A glutamine flanked by two glycines sits in a surface loop of MraZ, a transcriptional regulator from Actinomycetes. That loop and the helices nearby form the site for a 65-residue minibinder made of two helices. Every structure here is a computer model, and every effect on binding is predicted by scoring those models, not measured.

Target sequence: MFVGTHTPRLDEKGRLLVPSRYREALAGGFYLTRGQGPCLHVYPRADFERRYEELRAATATNPSVRDYLRVMLAGASEEELDKQGRFTLPPTLRSFAGLDREVAVVGAGERLEVWDLAAWDERFAQAEASYDGVQLDDLPGFL

Starting binder: SREERRERMARAMAFLSQVIQDSRAGLRLGAQGKATPANVQFHREMLELLTNFFEALRQEYEASS

The two are predicted to dock like this:
Amino acid sequence: MFVGTHTPRLDEKGRLLVPSRYREALAGGFYLTRGQGPCLHVYPRADFERRYEELRAATATNPSVRDYLRVMLAGASEEELDKQGRFTLPPTLRSFAGLDREVAVVGAGERLEVWDLAAWDERFAQAEASYDGVQLDDLPGFL
Amino acid sequence: SREERRERMARAMAFLSQVIQDSRAGLRLGAQGKATPANVQFHREMLELLTNFFEALRQEYEASS
Repeated sequence: MFVGTHTPRLDEKGRLLVPSRYREALAGGFYLTRGQGPCLHVYPRADFERRYEELRAATATNPSVRDYLRVMLAGASEEELDKQGRFTLPPTLRSFAGLDREVAVVGAGERLEVWDLAAWDERFAQAEASYDGVQLDDLPGFL
Repeated sequence: SREERRERMARAMAFLSQVIQDSRAGLRLGAQGKATPANVQFHREMLELLTNFFEALRQEYEASS
């Protein structure tokens, strides 16, 4: 379970030094994906692959399943840490999330999230002030 | 078995519900000017795919009861 917030700075080559507490979970490789917010998501390789297989197995022949899975995979980048615990942020993903040199690496339970630091600071301050939660009425019904 | 297939569908629907919720939150940030144009367009397109996927699973799950 990933918890905590760290604010590293990308180096001149656009590499992110992963906080040491997270490196063991990512040592077998990981996937970097487009986040649902303006961020990137990081999943350990095994967790990402397990989720893909569960979705694929749920309705293997349905076109809507295939289209979603194709988009999910096409936007993913498979990464490995170097010996120092760094990886290079792919430029297209960095641009997607609006990342400058300073970033926030946030533990979000089953994943890490990578945000631009200024954007993260603003969101955190806004969330504390407003208490605006997710409206459950806007979601499809749960089974 | 039929039970195993129903359980896989239920887990997939629960996951899709969370991803849909996250994408809607991302679009709200975009409406506040707090996301890139590429991020906003991605989530609009993804919500259409996610909703279609969820509905397809829901229909199949109901038919299997």

The glutamine is the target's Q36, and both binder helices touch it. The second helix also runs past the target's F96, V71 and Y68. Each mutant is built on and compared with the baseline, the best design so far, which at first is the starting binder.

Q: What does Q21E do in the binder's first helix?

A: It leaves the score about where it is. The change turns a neutral amide into an acid of similar shape, but neither has a lasting contact with the target, so the new charge has no evident partner.

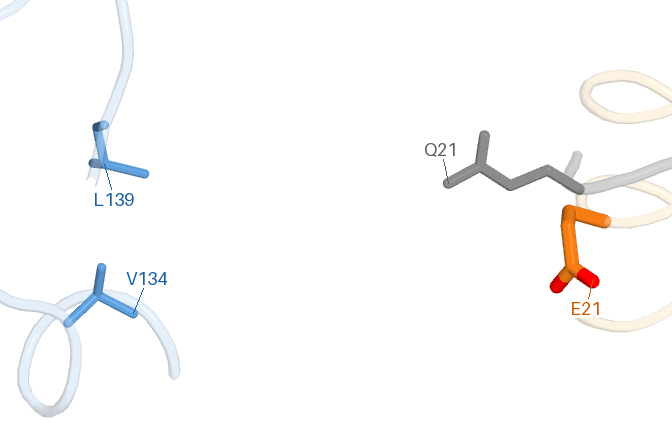
Q21E, with the old side chain in gray, the new one in orange, and target residues V134 and L139 in blue. Here and below, any dashes link polar atoms that lie close in one sampled model; the text counts only contacts that most of the models share.

Q: How about R24Q, a turn further along?

A: Predicted binding is essentially unchanged. Neither arginine nor glutamine engages the target steadily, which suggests that the interface does not rely on this positive charge.

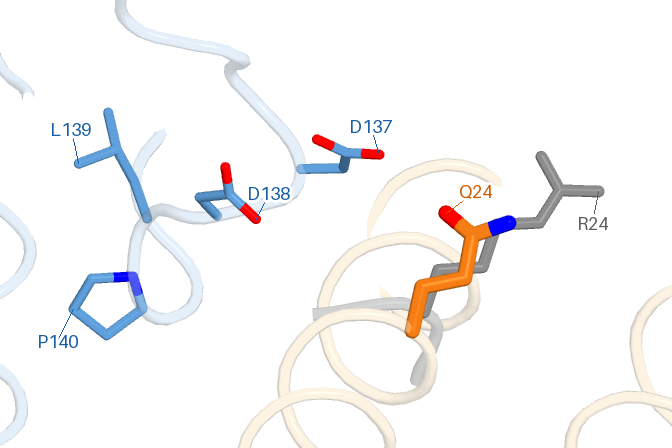
R24Q, shown with the target's D137, D138, L139 and P140.

Q: What happens when D22E lengthens an acid in the first helix?

A: The mutant ties with the baseline. Like aspartate, glutamate rests against the target's Q36 and forms a salt bridge with its R111, so the extra carbon seems easy to accommodate. Binder L49 also picks up target Y68, to no clear benefit.

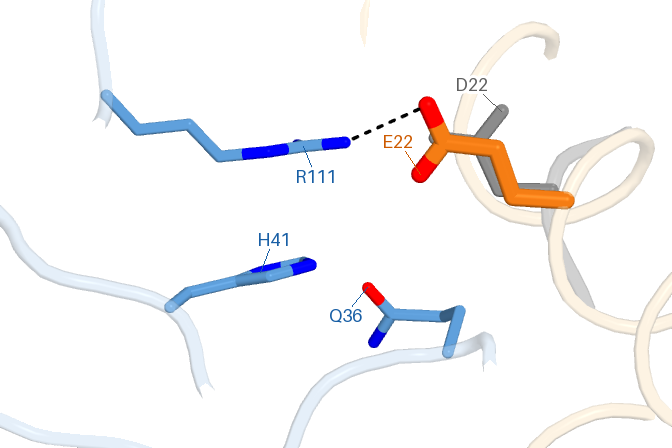
D22E alongside target residues Q36, H41 and R111.

Q: Does F54Y, in the second helix, make a difference?

A: Hardly any, by the score. Tyrosine adds a hydroxyl that could form a hydrogen bond, but neither ring stays in contact with the target. Elsewhere, binder K34 stops packing against target E122 without apparent cost.

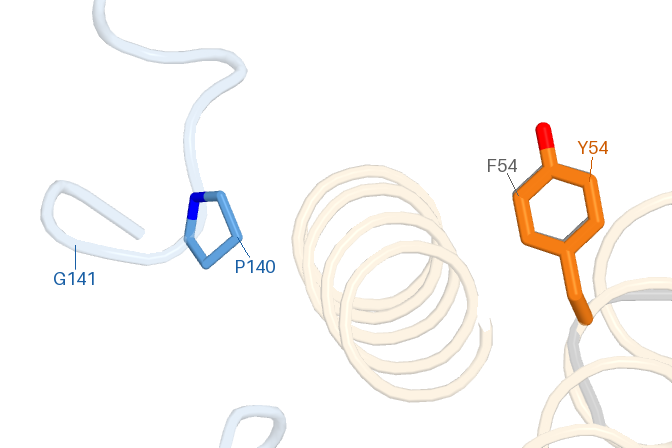
F54Y with the target's P140 and G141.

Q: What if R24Y puts an aromatic ring on the first helix?

A: This mutant is expected to bind about as well as the baseline. Tyrosine finds no regular partner on the target, just like arginine and glutamine, so position 24 appears to accept very different chemistries.

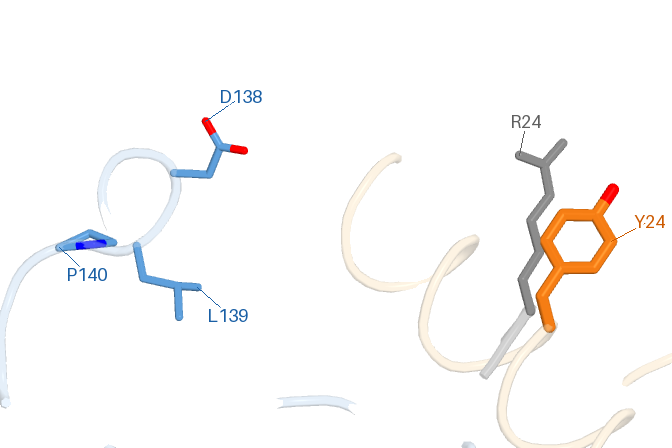
R24Y, drawn with target residues D138, L139 and P140.

Q: How does N39I fare, near the start of the second helix?

A: It is inferior by the score. The binder's asparagine hydrogen bonds to the backbone of target G37 and lies against target P38 and F96. With isoleucine, the binder cannot be placed reliably, so there are no new contacts to read. A plausible explanation is that a branched hydrocarbon cannot satisfy the loop's polar backbone. N39 stays.

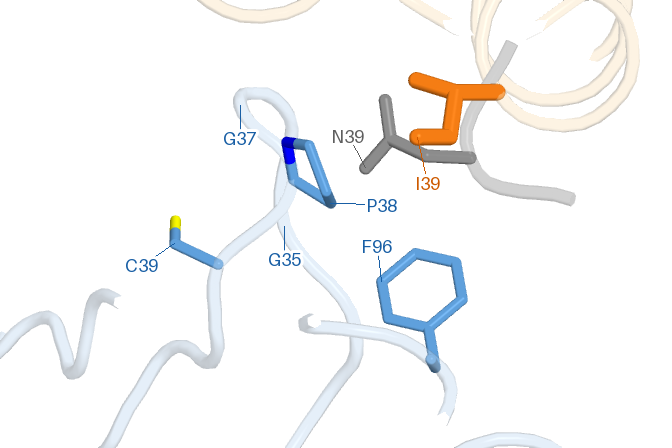
N39I with the target's G35, G37, P38, C39 and F96.

Q: And S17T, back in the first helix?

A: The two designs score about the same. Threonine adds a methyl group at a position where neither residue keeps hold of the target. A hydrogen bond appears between binder E60 and target T59, but the starting binder remains the baseline.

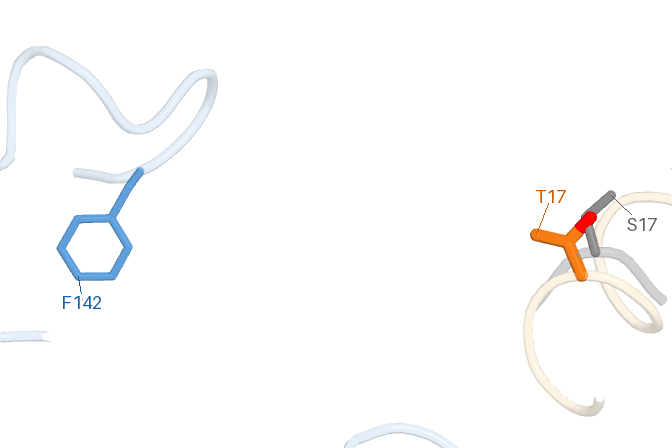
S17T, shown with target residue F142.

Q: What comes of H43N in the second helix?

A: The mutant is expected to be a much stronger binder. Histidine leans on the target's Q36 and hydrogen bonds to the backbone of its G35 and Q36. The smaller asparagine keeps the packing and the bond to Q36, while its neighbors adjust: binder N39 now bonds to the backbone of target G35 and Q36, and binder F42 reaches Q36 too.

The compact amide may let this whole stretch of helix fit the loop more closely. That apparently outweighs the contacts lost between binder L29 and target P38, and between binder M46 and target V71. H43N joins the baseline.

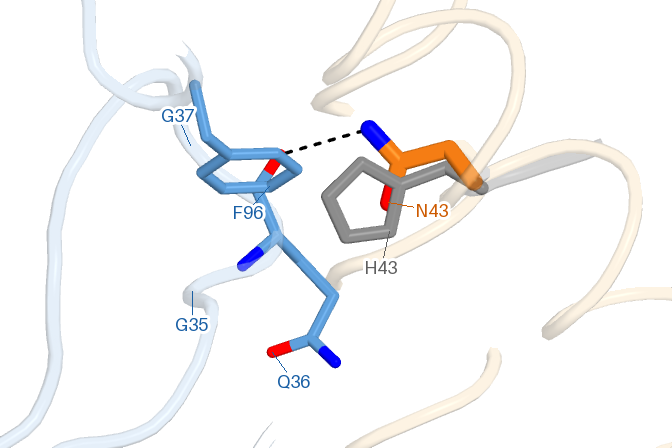
H43N with target residues G35, Q36, G37 and F96.

Q: Next door, what is the effect of F42I?

A: A much weaker binder is predicted. Phenylalanine spans the target's R34, Q36 and F96, whereas isoleucine keeps R34 and F96 but lets go of Q36. Binder N39 also loses its bond to the Q36 backbone, and the salt bridge from binder K34 to target E122 breaks. Target V71 trades binder E45 for M46.

A broad, flat ring probably fills this space in a way that a shorter, branched side chain cannot. The baseline keeps F42.

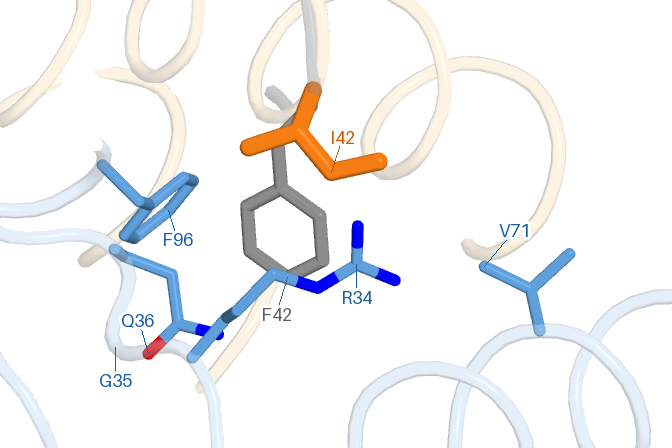
F42I amid the target's R34, G35, Q36, V71 and F96.

Q: Where does A25V, late in the first helix, leave the design?

A: Roughly level with the baseline. Valine offers more hydrophobic surface than alanine, but in this comparison neither makes a persistent contact with the target. The change is not kept.

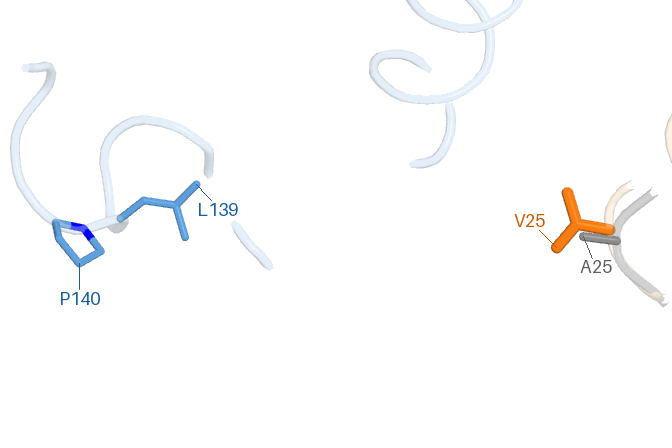
A25V, drawn with target residues L139 and P140.

Q: What about F53L, toward the far end of the second helix?

A: Expected binding barely moves. Phenylalanine sits against the target's V65 and Y68, and leucine holds both while also touching its T59, N62 and S64. Meanwhile, binder L57 leaves target A58, and binder E60 loses its hydrogen bond to target T59. The gains and losses may cancel, and F53 remains.

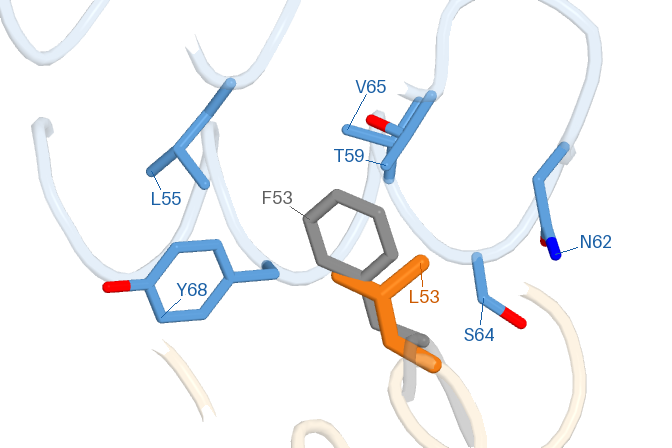
F53L with the target's L55, T59, N62, S64, V65 and Y68.

Q: How does the neighboring change N52Q compare?

A: It is neither superior nor inferior by the score. Asparagine only grazes the target's S64, and the longer glutamine does no more, as might be expected at the rim of an interface.

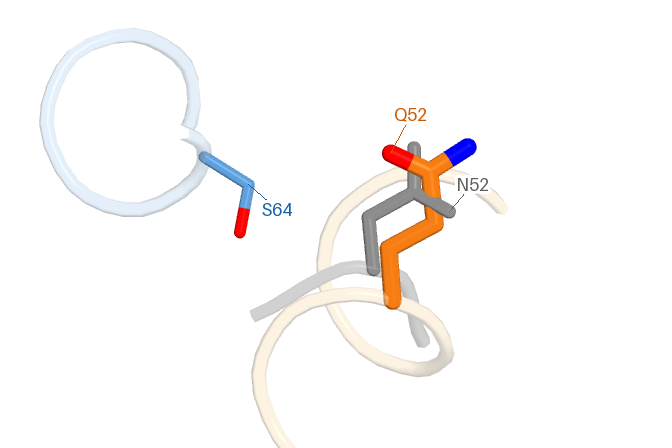
N52Q, shown with target residue S64.

Q: What does N39Q do, with its longer amide?

A: It scores on a par with the baseline. Glutamine still lies against the target's P38 and F96, but bonds to the backbone of F96 in place of G35 and Q36. Binder T36 and A38 lose their own contacts with F96, and binder K34 no longer packs against target E122.

Set beside N39I, this suggests that position 39 needs a side chain able to hydrogen bond to the target's backbone, with some freedom over where. Asparagine is retained.

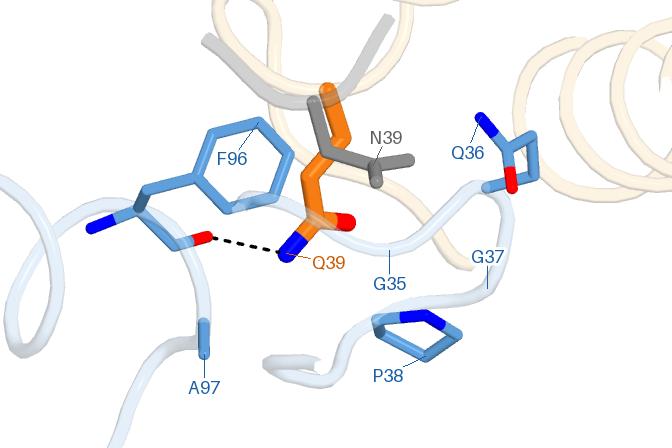
N39Q with target residues G35, Q36, G37, P38, F96 and A97.

Q: What follows when L50A shortens a side chain midway along the second helix?

A: The mutant is superior by the score. Leucine contacts the target's Y68, and alanine still does with only a methyl group. In the binder's first helix, L16 now reaches Y68 as well and R8 meets target A57 and A58, although binder E45 slips off target V71.

Removing bulk may give the tyrosine room to settle against both helices. L50A is carried forward with H43N.

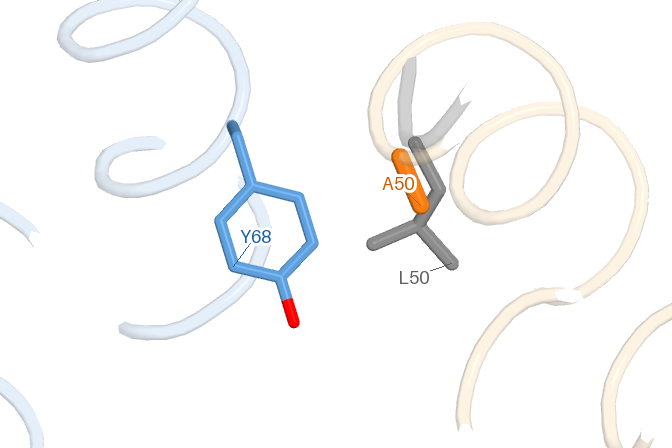
L50A and the target's Y68.

Q: How does the design respond to F42Y?

A: Predicted affinity holds about steady. Tyrosine keeps the ring's contacts with target R34, V71 and F96 and adds a hydrogen bond to the R34 backbone. It gives up target G35 and Q36, and binder R8 leaves target A57 and A58.

Given the result with isoleucine, the aromatic ring looks like the important feature, with the hydroxyl bringing no net gain. F42 stays.

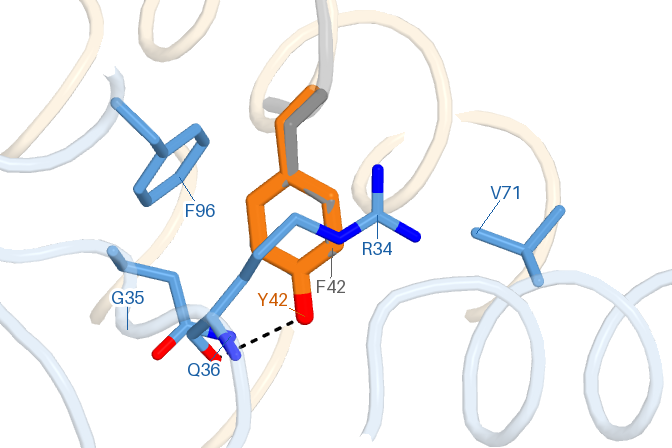
F42Y among target residues R34, G35, Q36, V71 and F96.

Q: What if D22L replaces the first helix's aspartate with a hydrocarbon?

A: The score is much the same. In the current baseline, aspartate rests on the target's Q36 without a steady salt bridge to its R111, and leucine supplies the same packing. Together with D22E, this implies that neither the charge nor the exact shape is critical. The baseline keeps D22.

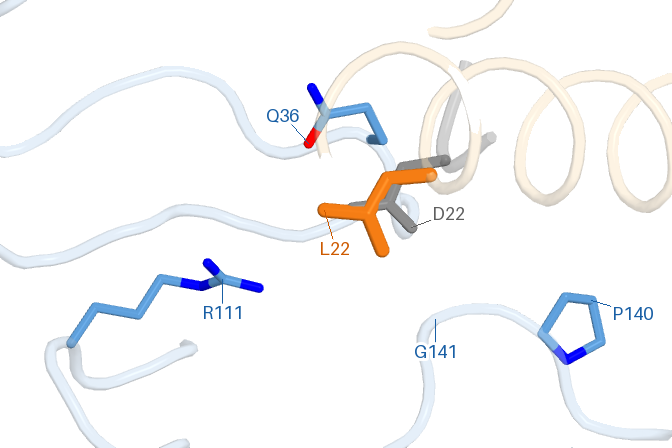
D22L with the target's Q36, R111, P140 and G141.

Q: What does L49A do in the second helix?

A: It is expected to make a stronger binder. Leucine touches the target's D67, Y68 and V71, while alanine touches only Y68. Around it, binder E45 regains target V71 and binder F53 reaches target S64. In the first helix, R8 loses target A57 and A58, and R11 loses a salt bridge to target E54.

The contacts alone do not explain the gain. Perhaps the smaller residue lets the second helix sit more comfortably, or spares the acidic D67 a greasy neighbor. L49A is kept.

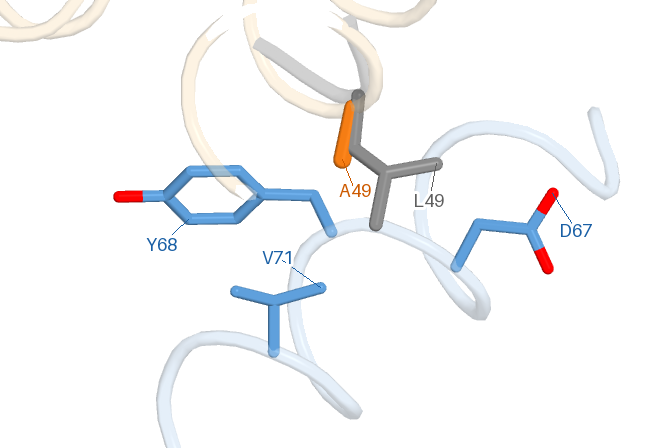
L49A, shown with target residues D67, Y68 and V71.

The best design of the series is H43N/L49A/L50A. It is far superior to the starting binder by the score, and its interface is modelled with confidence.

Final binder: SREERRERMARAMAFLSQVIQDSRAGLRLGAQGKATPANVQFNREMLEAATNFFEALRQEYEASS

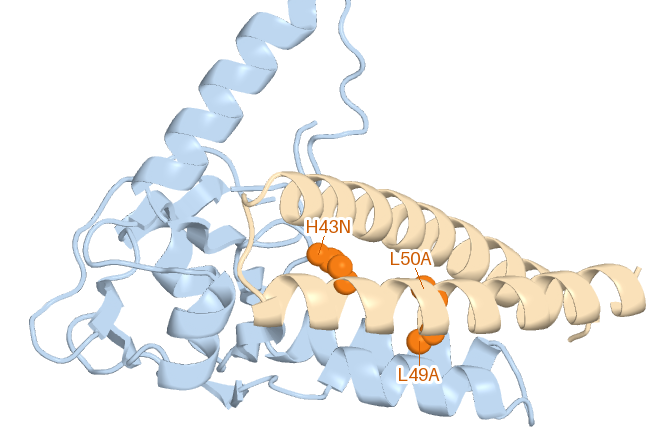
The whole final complex, with the target in pale blue, the binder in pale orange and the side chains of H43N/L49A/L50A as orange spheres.

So what does MraZ want from a binder? At the target's Q36 loop, the predictions favor amides that hydrogen bond to backbone: asparagine over histidine at binder position 43, and asparagine or glutamine at 39. Between them, they favor an aromatic ring at 42, either phenylalanine or tyrosine, lying against target R34, V71 and F96. Isoleucine at 39 or 42 is the thing to avoid.

Opposite the target's Y68, the predictions favor alanine over bulky leucine at binder positions 49 and 50. Larger hydrophobic binder residues surround that tyrosine, namely F15, L16, M46 and F53, and leucine does about as well at 53. Binder R28 and K34 form salt bridges to target D138 and E122, though their value is untested, and the changes tried at binder positions 17, 21, 22, 24, 25, 52 and 54 matter little. The predicted preferences center on the second helix: amides facing the loop, a ring beside them, and small side chains over the tyrosine.